# Antibody mutations against a MurR/RpiR family regulator

Our target is a MurR/RpiR family transcriptional regulator from Ectobacillus funiculus, possibly a single domain of it.

Here is the target sequence: MTGSNHIIKNKIHILYPSFTNSEQKVAQTVLPTGADVIYFSITELASTAAVVEATILRFCRRLACTGYQEYQLPNT

And here is our starting Fv, with VH and VL each numbered sequentially: VH: EVQLQQSGAELVRPGASVKLSCTASGFTITSYFIHWVKQRPEQGLEWIGRIIVSKGITRYAPKFQDKATITADTSSNTAYLQLSSLTSEDTAVYYCTREPIYNHGSEEYWGQGTTLTVSS VL: DIQMTQTTSSLSASLGDRVTISCRASQDILNYLNWYQQKPDGTVKLLIYYAKKLASGVPSRFSGSGSGTDYSLTISNLEQEDIATYFCQQYFSSSWTFGGGTKLEIK

Predicted starting complex, target first:
Amino acid sequence: MTGSNHIIKNKIHILYPSFTNSEQKVAQTVLPTGADVIYFSITELASTAAVVEATILRFCRRLACTGYQEYQLPNT
Amino acid sequence: EVQLQQSGAELVRPGASVKLSCTASGFTITSYFIHWVKQRPEQGLEWIGRIIVSKGITRYAPKFQDKATITADTSSNTAYLQLSSLTSEDTAVYYCTREPIYNHGSEEYWGQGTTLTVSS
Amino acid sequence: DIQMTQTTSSLSASLGDRVTISCRASQDILNYLNWYQQKPDGTVKLLIYYAKKLASGVPSRFSGSGSGTDYSLTISNLEQEDIATYFCQQYFSSSWTFGGGTKLEIK
């Protein structure tokens, strides 16, 4: 039971109290998608979650900064 | 009105395959995950898997990895569940349900269920 | 996999009663929990999402509570149409799992 999906969920859990309301919307949209979120553009996520793209970028940075030497982001 | 209309009851023999359908009206499936759920009277509800319709990406529970194939046809607004190598353990009611891909909250609708009977 | 446990498999109560159905997750699921009602005819309906949020069109006598690993569904002022089986389900994982269900009967 290992993989990037577990790591992303744990990072979201740890960071959740520090998320802004907009970042929480991103988390609630992304979590059901899990690791497959890499197949969605930042524009797709922003427009559907009703946030600006900067919010998506900040969300991604928080997840990446806490584990940038991680298991694997095939092309990041 | 949002609806998920599932295909009718099936009676099949062991070893065969079957393809169940789930047709959406009142929304377009490309904006949703479509999930499939199995229910046997004694076993409760079991998640089979789902498809991200816009991307064609599937995930399955380990138990169903070699049993189930989930597909979608956007032109007919229909999702499918194919079950192979049927046994009596596959006798159940099968539900489809939707989950929004991008949403601030969750709105789910369930199909009416399709009864599959695998008789020896 | 995240196991969901409903220890009470059936429950009998009177009209007008307040009933509470419990659900426990094998790990913290961050309130990513749904409650479903399945009527005897097989119809499945979402009641509560994100542990505490009432789904559209659901009467306010239904409410959800809990956090972490322990969650509850409360039905106040029980009515005849509440005869059903109630399931919890986690969606914290991309692989859904369901509780075993609690069958509610009205005596």

Every structure and outcome we discuss is a model prediction, so experiments might tell a different story.

## VH Y102S

Let's begin in CDR-H3, where VH Y102 rests against target T48, and make it serine. The predicted interface is better than that of the parent sequence, so we carry Y102S forward.

The serine holds no steady contact. Elsewhere, VL Y91 gains a hydrogen bond to target Q28, and VH I101 leaves target F40. Perhaps removing the bulky ring lets the antibody settle more comfortably.

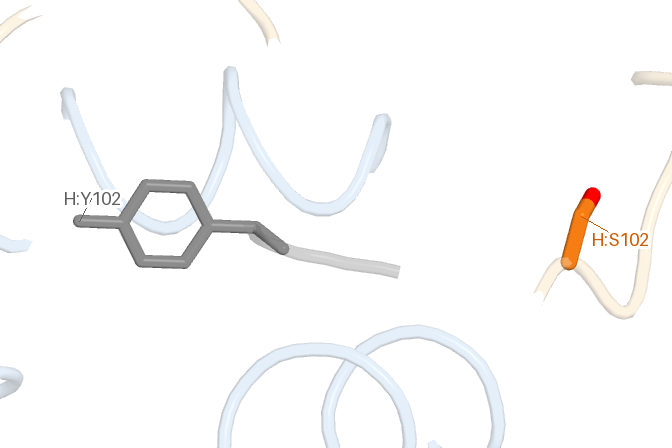
VH Y102S, with the old binder overlaid on the new pose, the old side chain gray and the new one orange; target residues, blue in these close-ups, are too distant to appear. Dashes in these pictures mark polar contacts in a single prediction; some don't hold up in repeat predictions, and the text doesn't count them.

## VH I101A

Next door, VH I101 now lies against target Q28, and we trim it to alanine. From what the model says, this likely has no effect on binding, and the parent sequence stays.

Alanine only grazes target T29 and T48, while VL Y91 picks up target L31. Either the isoleucine contributes little, or the new packing makes up for it.

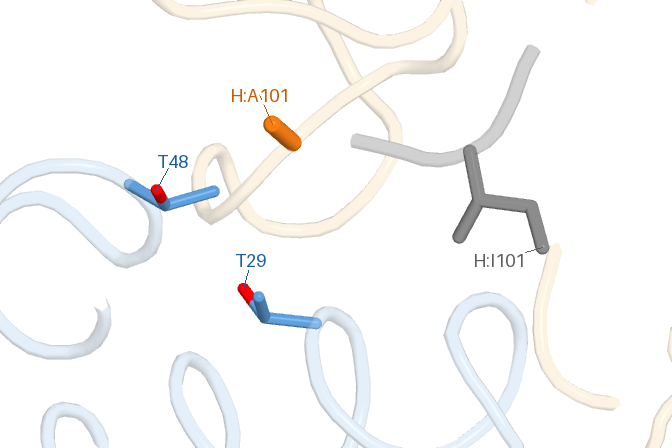
VH I101A near target T29 and T48, with the old binder overlaid on the new pose.

## VH I52Y

Over in CDR-H2, VH I52 packs against target F40. With tyrosine there, the mutant is predicted to perform worse than the parent sequence, so we keep isoleucine.

The model cannot place this mutant reliably, leaving no contacts to read. My guess is that a long, rigid ring crowds a spot suited to a compact hydrophobic group.

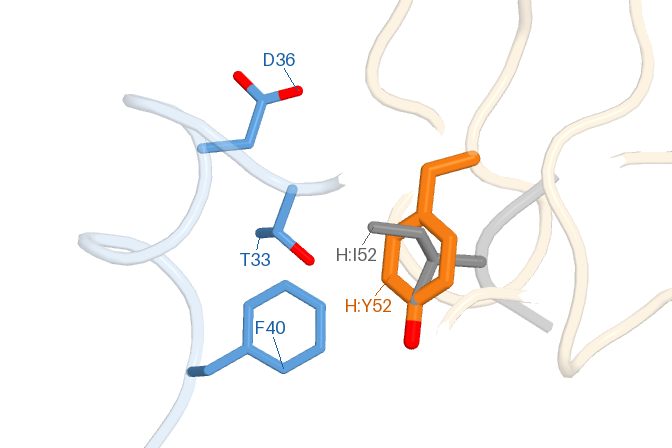
VH I52Y with target T33, D36 and F40.

## VH R59Y

In the same loop, VH R59 forms a salt bridge with target D36. We put in tyrosine, and the mutant is expected to bind far less avidly than the parent sequence. Arginine stays.

Again, no trustworthy pose emerges. Tyrosine can donate a hydrogen bond, but it has no positive charge to offer an aspartate, which probably explains the loss.

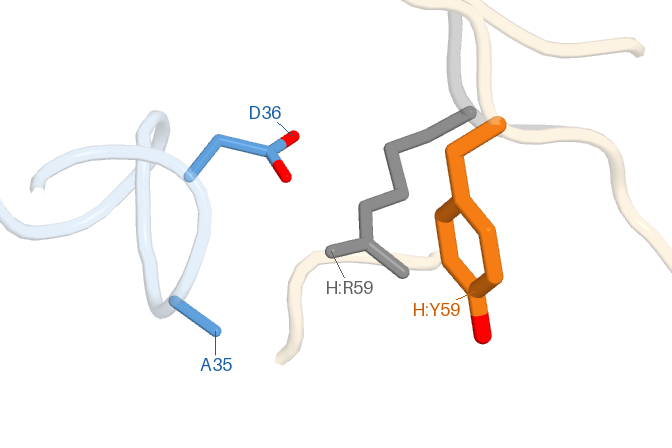
VH R59Y near target A35 and D36, with the mutant overlaid on the parent's pose.

## VL F92Y

Now to CDR-L3. VL F92 packs against target H6 and K9, and its backbone hydrogen-bonds to K9. Changing it to tyrosine adds just a hydroxyl. The model expects a gain in affinity, and F92Y joins the parent sequence.

The old contacts survive, and Y92 adds a hydrogen bond to target H6. The likely benefit is a polar interaction that costs none of the ring's packing.

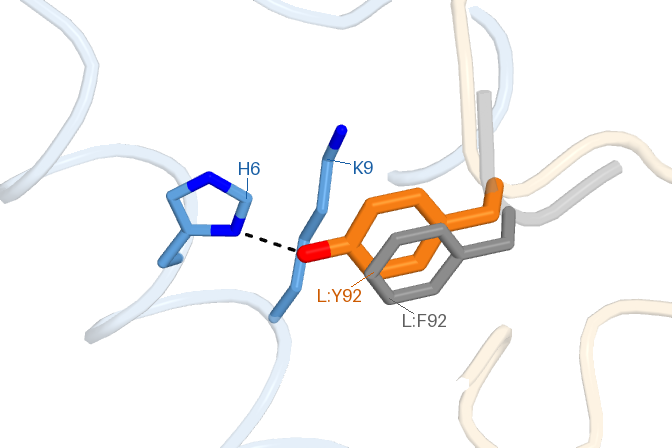
VL F92Y with target H6 and K9.

## VH R50S

Back in CDR-H2, VH R50 also makes a salt bridge with target D36. We shorten it to serine. The call here is much weaker predicted binding, so the parent sequence stands.

The mutant's pose is too uncertain to interpret, but serine has neither the reach nor the charge of arginine. Taken with VH R59Y, this suggests that neither arginine can cover for the other.

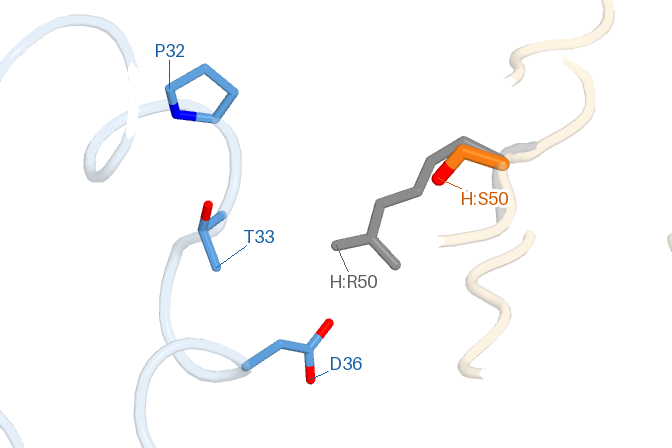
VH R50S near target P32, T33 and D36, with the mutant overlaid on the parent's pose.

## VL L30I

In CDR-L1, VL L30 touches target K9, N10 and H13, with a backbone hydrogen bond to H13. We try its isomer, isoleucine. The modelled interface is worse than the parent's, and we keep leucine.

Isoleucine retains the contacts with N10 and H13, including the hydrogen bond, but loses K9. Branching closer to the backbone may fit this surface less well.

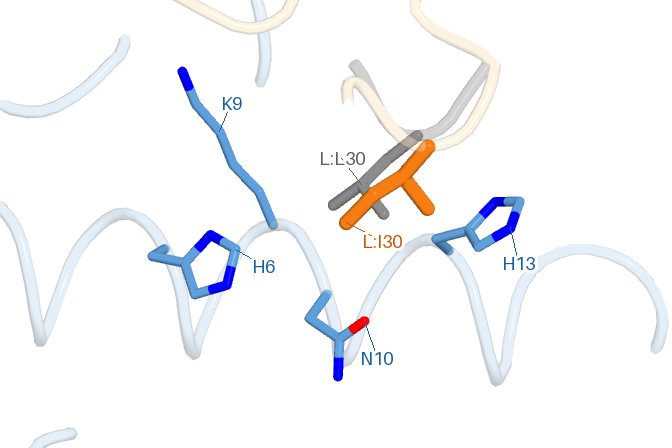
VL L30I with target H6, K9, N10 and H13.

## VL Y50D

In CDR-L2, VL Y50 hydrogen-bonds to target H13 and leans on target Y16. We replace it with aspartate. According to the model, this likely diminishes binding, so tyrosine remains.

Aspartate finds no stable partner, and other contacts go too: VH F33 with target F40, VH E99 with target P32, and VL L30 with target K9. The long aromatic side chain may help steady the whole interface.

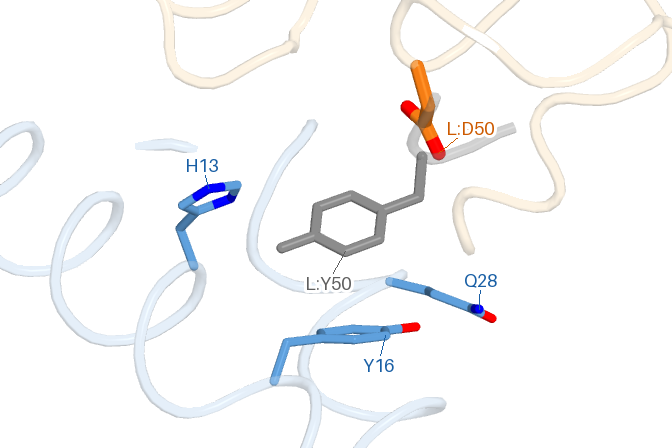
VL Y50D with target H13, Y16 and Q28.

## VH S102W

We return to VH S102, which in the current parent touches target K25, and try tryptophan. In the prediction, this mutant performs worse than the parent sequence, and serine stays.

Tryptophan packs against target T48, as the original tyrosine did. Both aromatics reach T48 and both trail serine, so that contact apparently does not repay the bulk.

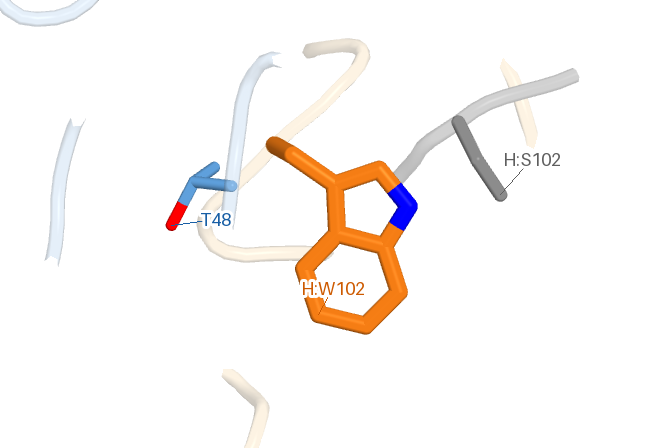
VH S102W beside target T48, with the old binder overlaid on the new pose.

## VL L30S

Here is VL L30 again, lying against target K9, N10 and H13, and this time we make it serine. The mutant is predicted to bind less avidly than the parent sequence, so we leave it behind.

Serine still touches H13 and keeps the backbone hydrogen bond, but K9 and N10 drop away. Since that bond survives both substitutions, leucine's advantage probably lies in its side-chain packing.

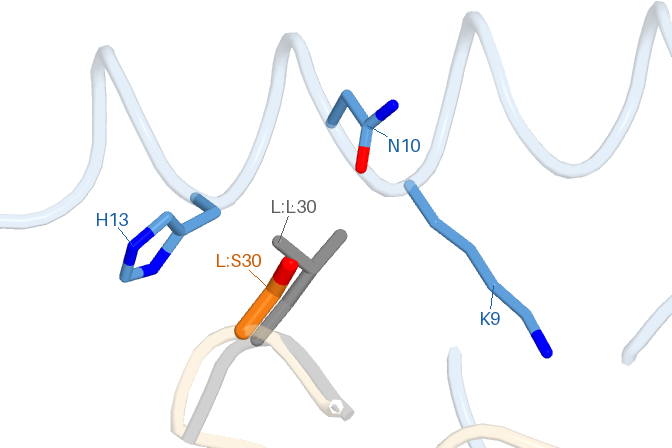
VL L30S with target K9, N10 and H13.

## VL Y32M

Further along CDR-L1, VL Y32 packs against target K9 and L31 and hydrogen-bonds to the K9 backbone. We swap in methionine. The model expects a large gain in affinity, and this mutant becomes our parent sequence.

The pose shifts, with methionine settling against target Q28 and L31. VH R50 gains a hydrogen bond to the backbone of target T33, VH I57 meets target D36, and VL D28 meets target H13. Meanwhile, VH E99 leaves target P32, and VL L30 leaves target K9 and N10. A flexible hydrophobic side chain plausibly allows a fit that the rigid ring prevented, with benefits reaching across to VH.

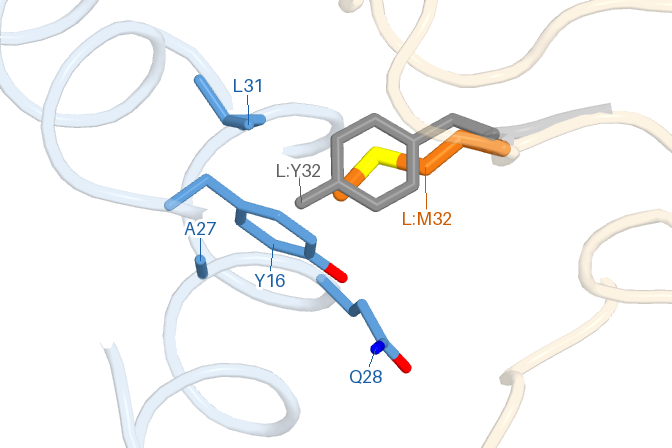
VL Y32M with target Y16, A27, Q28 and L31, the old binder overlaid on the new pose.

## VL L30T

In this new pose, VL L30 sits against target H13 and Y16. We try threonine. The verdict is sharply weakened predicted binding, and leucine stays.

Threonine touches only H13, and the pose moves again. VL Y50 gains packing with target Y16, and VL Y92 a backbone hydrogen bond to target K9. But the new contacts that VH R50, VH I57 and VL D28 made after Y32M all vanish. Leucine's reach seems to help hold that arrangement.

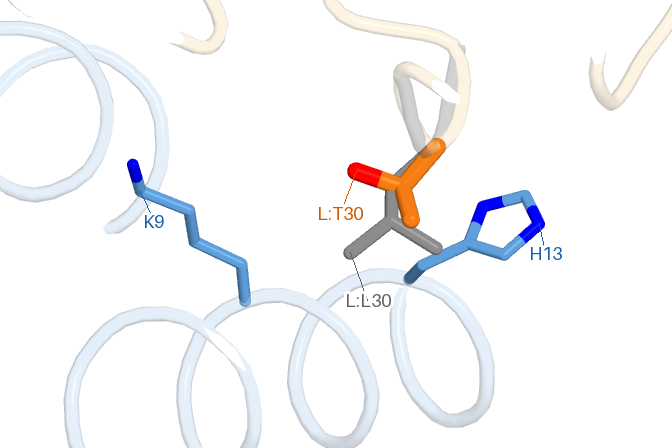
VL L30T near target K9 and H13, with the old binder overlaid on the new pose.

## VL Y50D alongside VL M32

VL Y50 now hydrogen-bonds to target Y16 and Q28 and packs against Q28, so aspartate meets different surroundings this time. The predicted interface is worse than the parent's, and we keep tyrosine.

Aspartate only brushes Q28, and VH R50 loses its bond to the backbone of target T33. In either pose, aspartate looks too short to do the tyrosine's job.

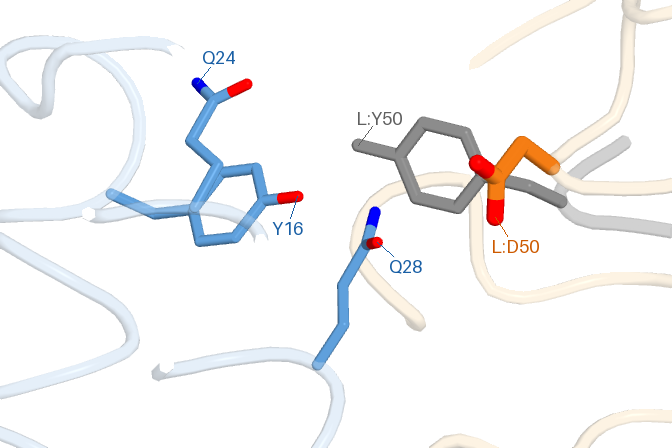
VL Y50D with target Y16, Q24 and Q28.

## VH N103L

In CDR-H3, VH N103 makes only glancing contact with target T48 and A49. We change it to leucine. The model suggests essentially no effect on binding, so the parent sequence is unchanged.

Leucine does pack against target Q28, and the contacts don't tell us why that brings no benefit.

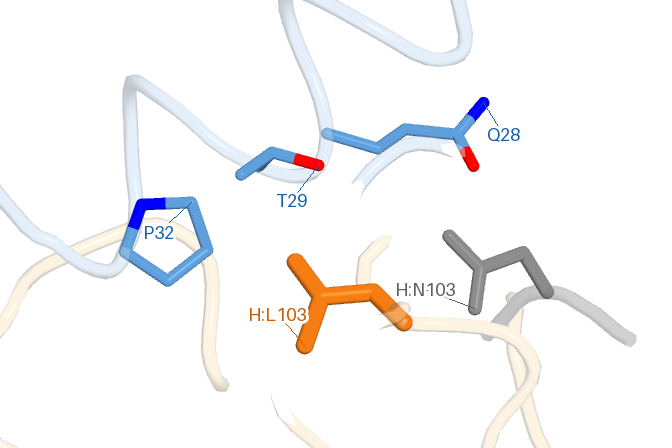
VH N103L near target Q28, T29 and P32, with the old binder overlaid on the new pose.

## VL Y91I

In CDR-L3, VL Y91 just skims target P32, and we replace it with isoleucine. The mutant is predicted to perform worse than the parent sequence, so tyrosine stays.

Isoleucine skims P32 too, but VL Y50 loses its hydrogen bonds to target Y16 and Q28. The ring at 91 may therefore act indirectly, by holding Y50 in position.

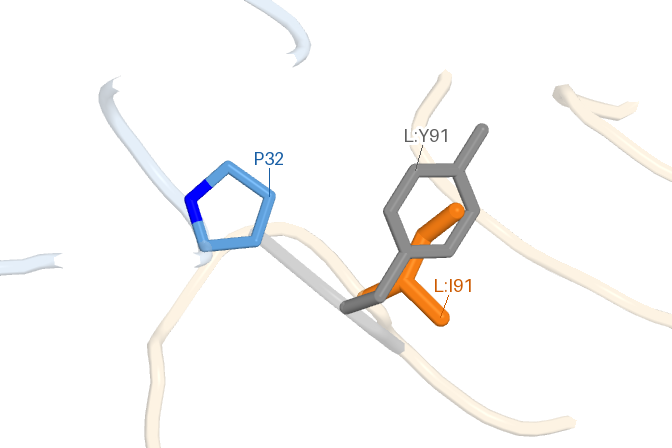
VL Y91I with target P32.

## What this target wants

Our best design carries VH Y102S, VL F92Y and VL Y32M. It is predicted to bind far better than the starting antibody, with moderate confidence in the modelled interface.

Here is its sequence: VH: EVQLQQSGAELVRPGASVKLSCTASGFTITSYFIHWVKQRPEQGLEWIGRIIVSKGITRYAPKFQDKATITADTSSNTAYLQLSSLTSEDTAVYYCTREPISNHGSEEYWGQGTTLTVSS VL: DIQMTQTTSSLSASLGDRVTISCRASQDILNMLNWYQQKPDGTVKLLIYYAKKLASGVPSRFSGSGSGTDYSLTISNLEQEDIATYFCQQYYSSSWTFGGGTKLEIK

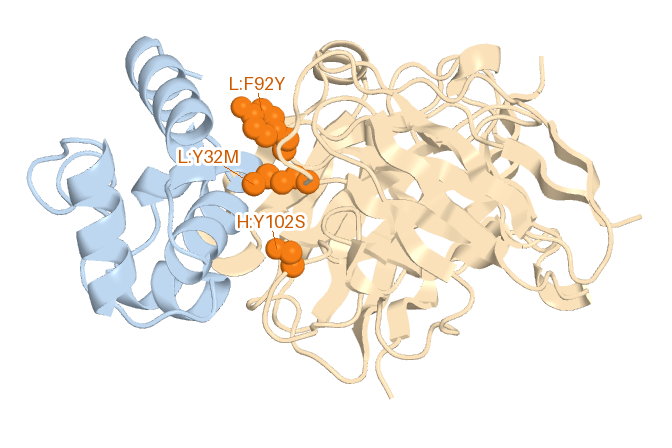
The final complex, with the target pale blue, the binder pale orange and the side chains that differ from the start as orange spheres.

So what do the predictions favor? In VH, they favor positive charge facing target D36, supplied by both R50 and R59, and a compact hydrophobic I52 against target F40. Around these, VH F33 also packs on F40, VH I57 on target D36 and Y39, and VH K55 pairs with target E44, though we never mutate those positions.

In VL, they favor leucine at 30 against target H13 and Y16, and flexible methionine at 32 against target Q28 and L31. They also favor tyrosines that can both pack and hydrogen-bond: VL Y50 reaches target Y16 and Q28, while VL Y92 ends up bonded to target H13 and resting on H13 and L31. VL Y91 seems to be worth keeping as support.

CDR-H3 appears to offer less, with serine preferred at VH 102 and no change from the mutations at 101 and 103. The predictions argue against aromatic bulk at VH 52 or 102, against losing either arginine at target D36, against aspartate at VL 50, and against shorter or beta-branched side chains at VL 30.